# Tuning a nanobody against a cytoplasmic protein from Betaproteobacteria

Target sequence: MNKYRLQIWQYDRLWGSFESEGPQAKFAIQDMHHRLPAEQGFQFKLFIARDEKRIIESGPAGIRLLAAEVLYEEMAWPLLIHQPA

Starting nanobody, numbered sequentially along the chain: DVQLVESGGGSVQAGGSLRLSCAASGRDFDDLVMAWFRQAPGKEREFVVAIIVFFELTSYADSVKGRFTISVDNAKDTVYLQMNSLKPEDTAVYYCAARDPLPSKGGNYIYWGLGTQVTVSS

This is the structural model for those sequences.
């Protein structure tokens, strides 16, 4: 089950991000996008969680987790398409 | 490997409408970004519109906003381009293209149709 992040700007100012996972994630992101129209200056970047980076420490009690970070990859939003050479 | 077949091109007078279709095969349709590009004689190919099929999220070139609409039919693995209020400047070969949405999996448009001619006369 994929986890998604929708990053939201209005008039080039970052508002924040919306993260969703589970069975409703597709519709939640679609609904968010629909309610924030481009005509009012809204712009988006869409990401999918691809992996998790873990920092561990090995010690006398074995391995312990120091940090975990979800690694997002930006899905190429149609607006951010690289030009062919 | 993805195969793309365009159809629906033709000739129309200015102010008219056409609907282009692009049938995709060879890969799960929901895993694609689908796009239309166009190229007029003597000009560089230009982006028209794209859709992230899974989310049906779209992005249009400024020159076509309000006149062109992209849509999908998942049952037929087909993307459509409805072109309204056509102008002579829209005359071009229109190409269907596809790519993976993720740059790590080759986020360039590497799958292309053969193109379909659209001619808009004044």
């Amino acid at each position: 089950m994929n986890k998604y992040r929708l990053q939201i700007w209005q008039y080039d100012r970052l508002w924040g991000s919306f993260e969703s996972e589970g069975p409703q994630a597709k519709f939640a992101i679609q609904d968010m996008h629909h309610r924030l129209p481009a005509e009012q200056g809204f712009q988006f970047k869409l990401f999918i969680a691809r992996d998790e980076k873990r920092i561990i420490e090995s010690g006398p009690a074995g391995i312990r987790l120091l940090a975990a970070e979800v690694l997002y990859e930006e899905m190429a939003w149609p607006l951010l398409i690289h030009q062919p050479a | 490997d993805v195969q793309l077949v365009e159809s629906g091109g033709g000739s129309v007078q200015a102010g008219g409408s056409l609907r282009l279709s692009c049938a995709a095969s060879g890969r799960d349709f929901d895993d694609l970004v689908m796009a239309w590009f166009r190229q007029a004689p003597g000009k560089e190919r230009e982006f028209v519109v794209a859709i992230i099929v899974f989310f049906e999220l779209t992005s249009y070139a400024d020159s076509v906003k309000g006149r062109f609409t992209i849509s999908v039919d998942n049952a037929k693995d087909t993307v459509y381009l409805q072109m309204n209020s056509l102008k002579p400047e829209d005359t071009a070969v229109y190409y269907c293209a596809a790519r993976d949405p993720l740059p790590s999996k080759g986020g360039n448009y590497i799958y292309w149709g053969l193109g379909t001619q659209v001619t808009v006369s004044s």

All structures and binding effects described here are computed predictions, not experimental findings.

## 1. L57E and K105W

Are L57E and K105W predicted to compromise binding relative to the baseline, the best design so far?

Yes, they are. The binder's Leu57, in CDR2, rests against target His33 and Trp77, while its Lys105, in CDR3, faces a like charge in target Arg50. The variant cannot be placed reliably, so its contacts are unknown. A charge between two rings may be costly, but neither mutation is isolated.

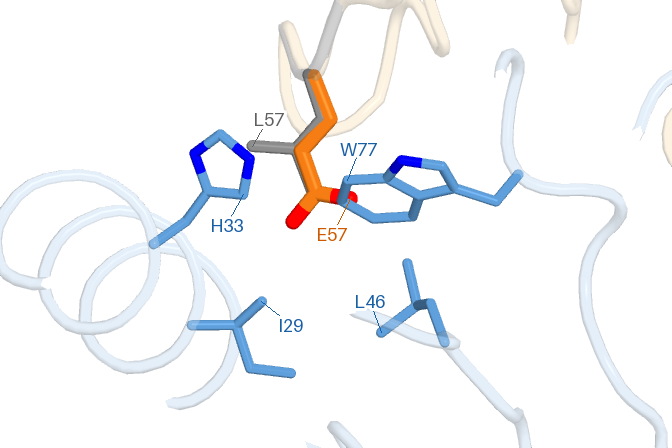
L57E laid onto the earlier pose near target His33 and Trp77, with the old side chain gray, the new one orange and target residues blue. The close-ups each come from a single predicted structure, whose polar contacts are dashed; some don't hold up in repeat predictions, and the text doesn't count them.

## 2. A50D

Is A50D likely to make the binder stickier toward the target?

No, predicted binding is about unchanged, and the baseline stays. Ala50 in CDR2 touches target Pro78, whereas aspartate finds no lasting partner. The binder's Ile52 also leaves Pro78, suggesting that these contacts contribute little.

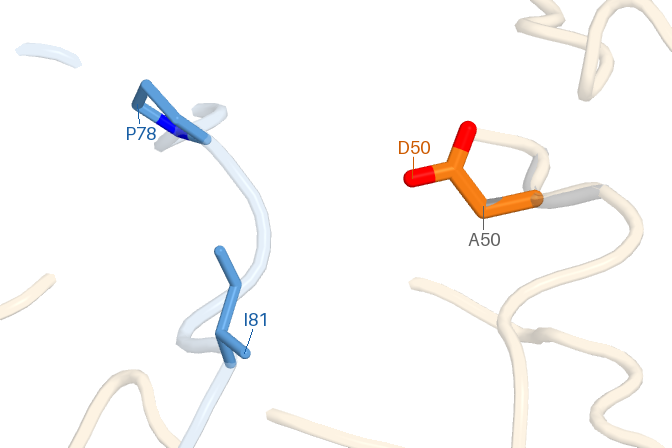
A50D with target Pro78 and Ile81.

## 3. F55Y and Y109K

True or false: F55Y with Y109K would boost predicted affinity.

False; it goes down. Phe55 in CDR2 nestles among target Tyr4, Lys26, Ile29, Leu46 and Met75, with a backbone hydrogen bond to Gln30. Tyr109 in CDR3 leans on target Ile81. No dependable pose emerges for the variant. Both mutations bring polar groups to largely greasy surfaces, so either could be responsible.

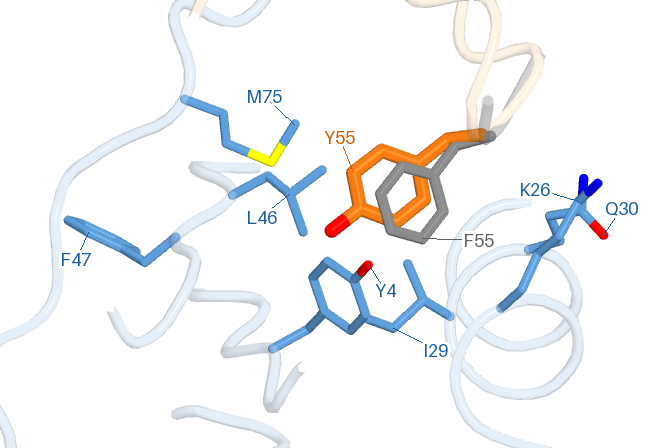
F55Y laid onto the earlier pose, among target Tyr4, Lys26, Ile29, Leu46 and Met75.

## 4. I52L

Is modelled binding diminished in the I52L variant?

No; it is greatly enhanced, and this becomes the baseline. Ile52 in CDR2 touches target Trp77 and Pro78, while leucine keeps only Trp77. The binder's Val33, Ala50 and Ser59 now gather around that tryptophan too, although its Phe55 and Pro101 release target Met75. Leucine branches farther from the backbone, which may let the large ring settle into the binder.

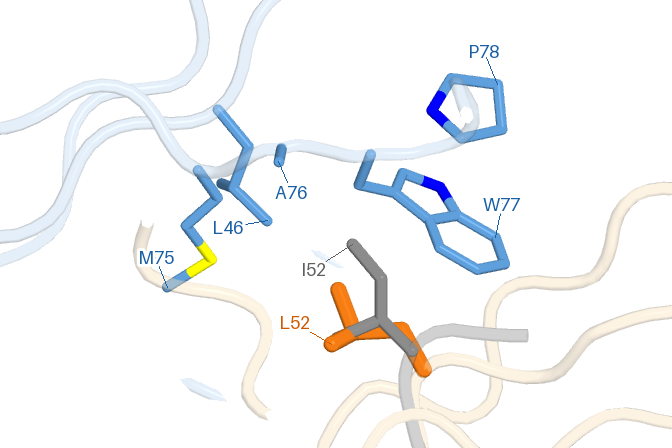
I52L with target Met75, Trp77 and Pro78.

## 5. L57I and S104D

Assume L57I and S104D were introduced. Is binding predicted to drop?

Yes, steeply. The binder shifts, and residue 57 keeps target His33 but trades Trp77 for Leu46. The binder's Val33, Ala50 and Leu52 also lose Trp77. In CDR3, Ser104 hydrogen-bonds to target Glu73, whereas aspartate holds no stable contact. Repulsion between the acids and disrupted tryptophan packing could both contribute.

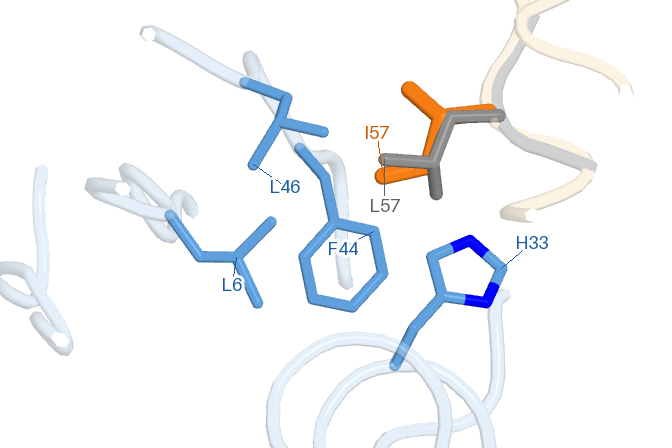
L57I near target His33 and Leu46, with the old binder laid onto the new pose.

## 6. T58Q

Does T58Q compromise predicted binding relative to the baseline?

No, it roughly matches it and is not kept. Threonine and glutamine at this CDR2 position both merely graze target Trp77, so a longer polar side chain seems to have little to gain or disturb.

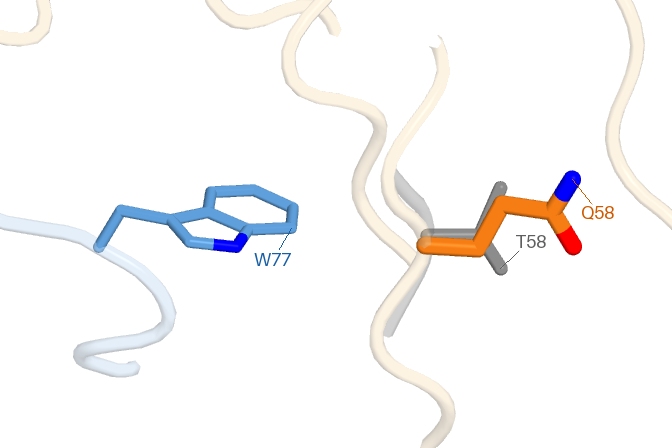
T58Q beside target Trp77.

## 7. L57I

Is L57I alone likely to make the binder stickier?

No, it is predicted to be less sticky. Isoleucine touches target His33 and Trp77 just as leucine does, and the binder's Pro101 regains target Met75, so the contacts do not explain the loss. Branching near the backbone may fit less well here. The decline is milder than in variant 5, suggesting that S104D adds harm there.

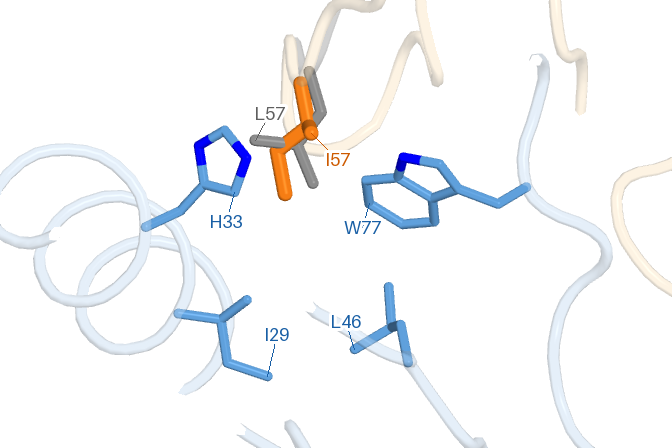
L57I with target Ile29, His33, Leu46 and Trp77.

## 8. R99L and P103F

True or false: R99L with P103F would raise computed affinity.

False; it falls sharply. In CDR3, Arg99 hydrogen-bonds to the backbone of target Ala76, which leucine cannot do with its side chain. Pro103 lies against target Glu73, Ala76 and Ile81, but phenylalanine finds no settled contact. The binder moves, and its Leu102 and Ser104 lose Glu73. Removing a hydrogen-bond donor and a loop-stiffening proline may each unsettle CDR3.

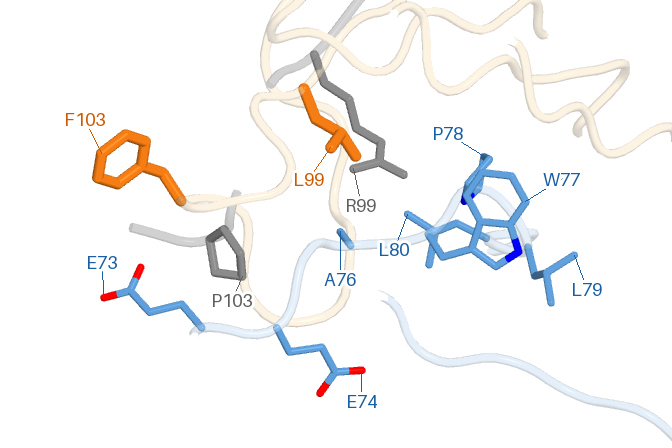
R99L and P103F with target Glu73, Ala76 and Trp77.

## 9. P103F and S104D

Is predicted binding diminished in the variant with P103F and S104D?

Yes, it is diminished. The pose shifts, Phe103 again lacks a regular partner, and Asp104 only brushes target Ala76 in place of serine's hydrogen bonds to Glu73. The binder's Pro101 gains target Met75 and Ala76, and its framework Phe37 reaches Gln83, apparently without making up the loss. The two mutations' effects cannot be separated.

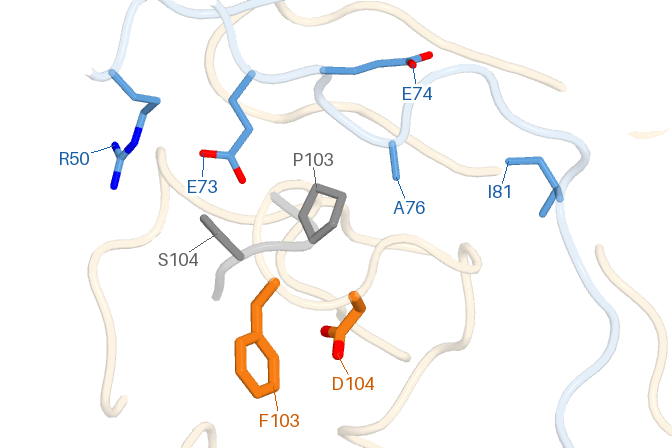
P103F and S104D with target Arg50, Glu73, Ala76 and Ile81.

## 10. S104E

Suppose S104E is introduced. Is binding predicted to drop?

Yes, by a large margin. Serine's hydrogen bonds to target Glu73 give way to a negative charge beside that acid, and the binder's Leu102 loses target Ile48 and Arg50. This single mutation suggests that the site wants a small, neutral hydrogen-bond donor, consistent with the decline of both aspartate variants at position 104.

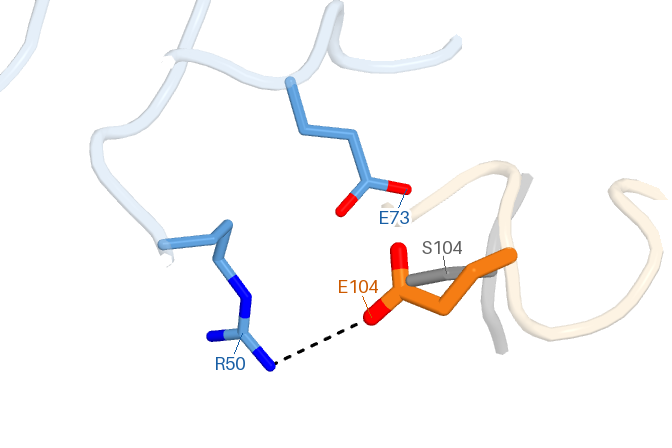
S104E near target Arg50 and Glu73.

## 11. L52A and T58S

Do L52A and T58S compromise modelled binding relative to the baseline?

Yes, severely. Ala52 still touches target Trp77 and adds Pro78, but the binder's Val33, Ala50 and Ser59 all lose the tryptophan. Ser58 gives up threonine's faint contact with it. Since position 58 tolerates glutamine, lost bulk at 52 is the likelier cause, though it is not tested alone.

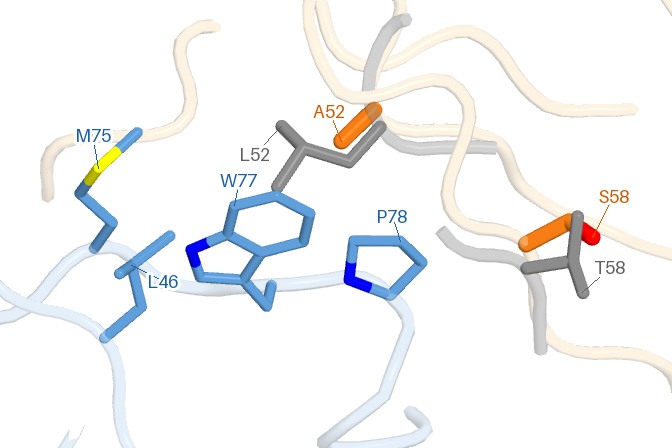
L52A and T58S with target Met75, Trp77 and Pro78.

## 12. S59T

Is S59T likely to make the binder stickier?

No, the prediction is weaker binding. Ser59 in CDR2 sits against target Trp77, while threonine meets Pro78 and Ile81 instead. The binder's framework Phe47 also gains Ile81. The added methyl group may steer this surface away from the tryptophan toward less useful contacts.

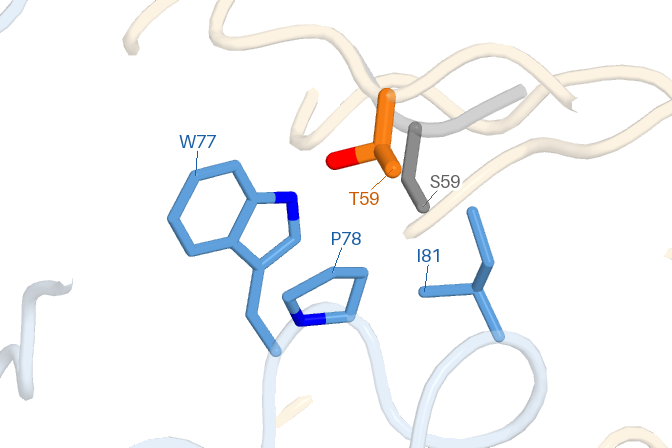
S59T with target Trp77, Pro78 and Ile81.

## 13. A50D and P101S

True or false: A50D with P101S would boost predicted affinity.

True, it goes up, and both mutations join I52L in the baseline. Where Ala50 only touches target Trp77, Asp50 hydrogen-bonds to it and to the backbone of Leu79. The binder's Val33 and Phe37 gain Leu79, and its Phe47 gains Leu80. In CDR3, Ser101 preserves proline's backbone-to-backbone bond with target Ala76, though the binder's Arg99 loses its bond there and Ser59 leaves Trp77.

A50D makes no difference in variant 2, so its new bonds may depend on Leu52, Ser101 or both. Neither mutation can take the credit alone.

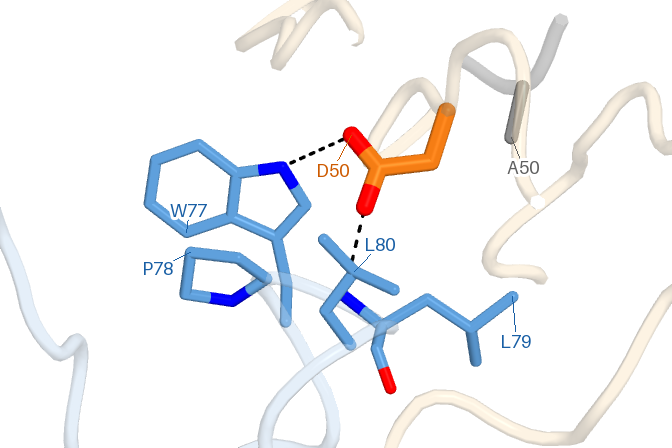
A50D with target Trp77, Pro78, Leu79 and Leu80.

## 14. L52V

Is computed binding diminished in the L52V variant?

Yes, greatly. Leu52 now spans target Met75 and Trp77, whereas valine touches Trp77 and Pro78, like isoleucine and alanine before it. The binder repositions: its Val33 loses Trp77 and Leu79, and its Phe37 loses Leu79. A new salt bridge from binder Glu56 to target Lys26 does not compensate. Leucine's length and shape both appear to matter.

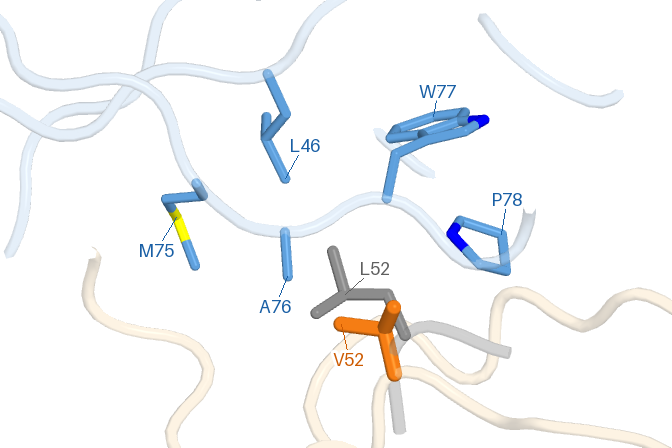
L52V with target Met75, Trp77 and Pro78.

## 15. L57I and P103K

Assume L57I and P103K were introduced. Is binding predicted to drop?

Yes, it is. Ile57 keeps target His33 and Trp77 and adds Pro78, but lacks leucine's backbone hydrogen bond to Trp77. Lys103 exchanges proline's contact with target Ala76 for a salt bridge and a backbone bond with Glu74. The pose changes, pulling binder Val33 and Phe37 off target Leu79. L57I is already unfavorable alone in variant 7, so lysine's own effect remains uncertain.

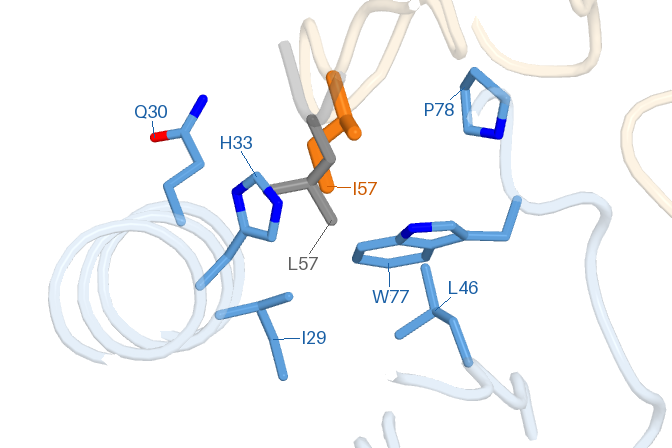
L57I with target His33, Trp77 and Pro78.

## 16. F55L and S101Y

Are F55L and S101Y predicted to compromise binding relative to the baseline?

Yes, heavily. Phe55 fits among target Tyr4, Lys26, Ile29 and Leu46, and Ser101 pairs its backbone with target Ala76. The variant yields no trustworthy pose. Leucine might underfill the first site, or tyrosine might crowd the second.

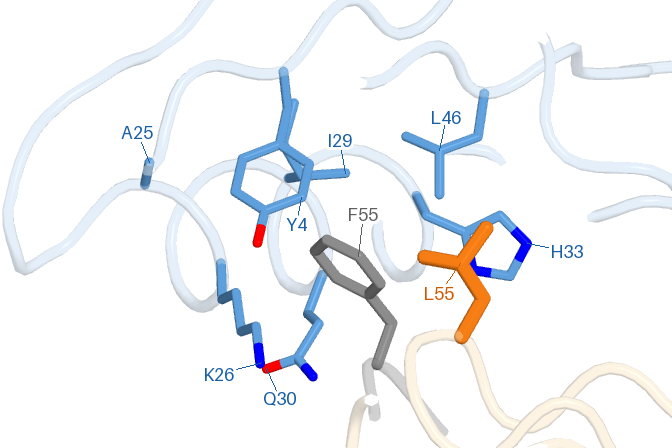
F55L laid out among target Tyr4, Lys26, Ile29 and Leu46.

## What the predictions favor

The best design is variant 13, carrying A50D, I52L and P101S. It is predicted to bind far better than the start, with moderate confidence in its interface.

Final sequence: DVQLVESGGGSVQAGGSLRLSCAASGRDFDDLVMAWFRQAPGKEREFVVDILVFFELTSYADSVKGRFTISVDNAKDTVYLQMNSLKPEDTAVYYCAARDSLPSKGGNYIYWGLGTQVTVSS

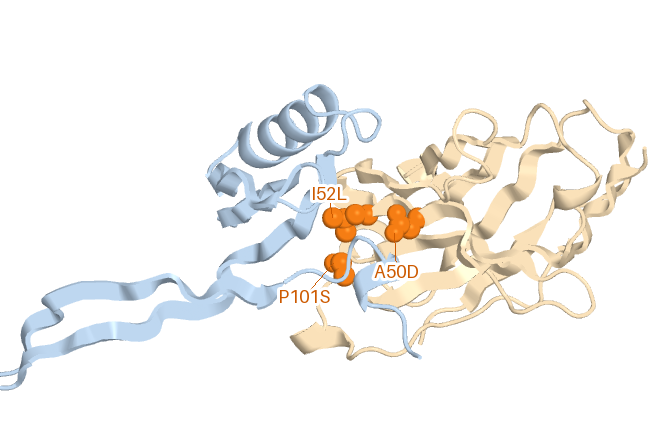
The final complex, with the target pale blue, the binder pale orange and the changed side chains as orange spheres.

The predictions favor a binder that surrounds target Trp77 and reaches Leu79. Leucines at binder positions 52 and 57 suit this surface, with Val33 alongside and framework Phe37 and Phe47 covering target Leu79 and Leu80. With Leu52 and Ser101 present, Asp50 adds hydrogen bonds to target Trp77 and Leu79.

On one flank, binder Phe55 fills the largely hydrophobic patch of target Tyr4, Lys26, Ile29 and Leu46. On the other, Ser101 bonds to the backbone of target Ala76, and the small, neutral Ser104 bonds to target Glu73 and Arg50. Phe55, Arg99 and Pro103 seem worth keeping, although they are only ever replaced in double mutants.

The models disfavor smaller or beta-branched residues at binder position 52, isoleucine at 57, threonine at 59 and acids at 104. Position 58 appears more tolerant. New contacts, even salt bridges, bring no predicted gain in variants that loosen the hold on target Trp77 and Leu79.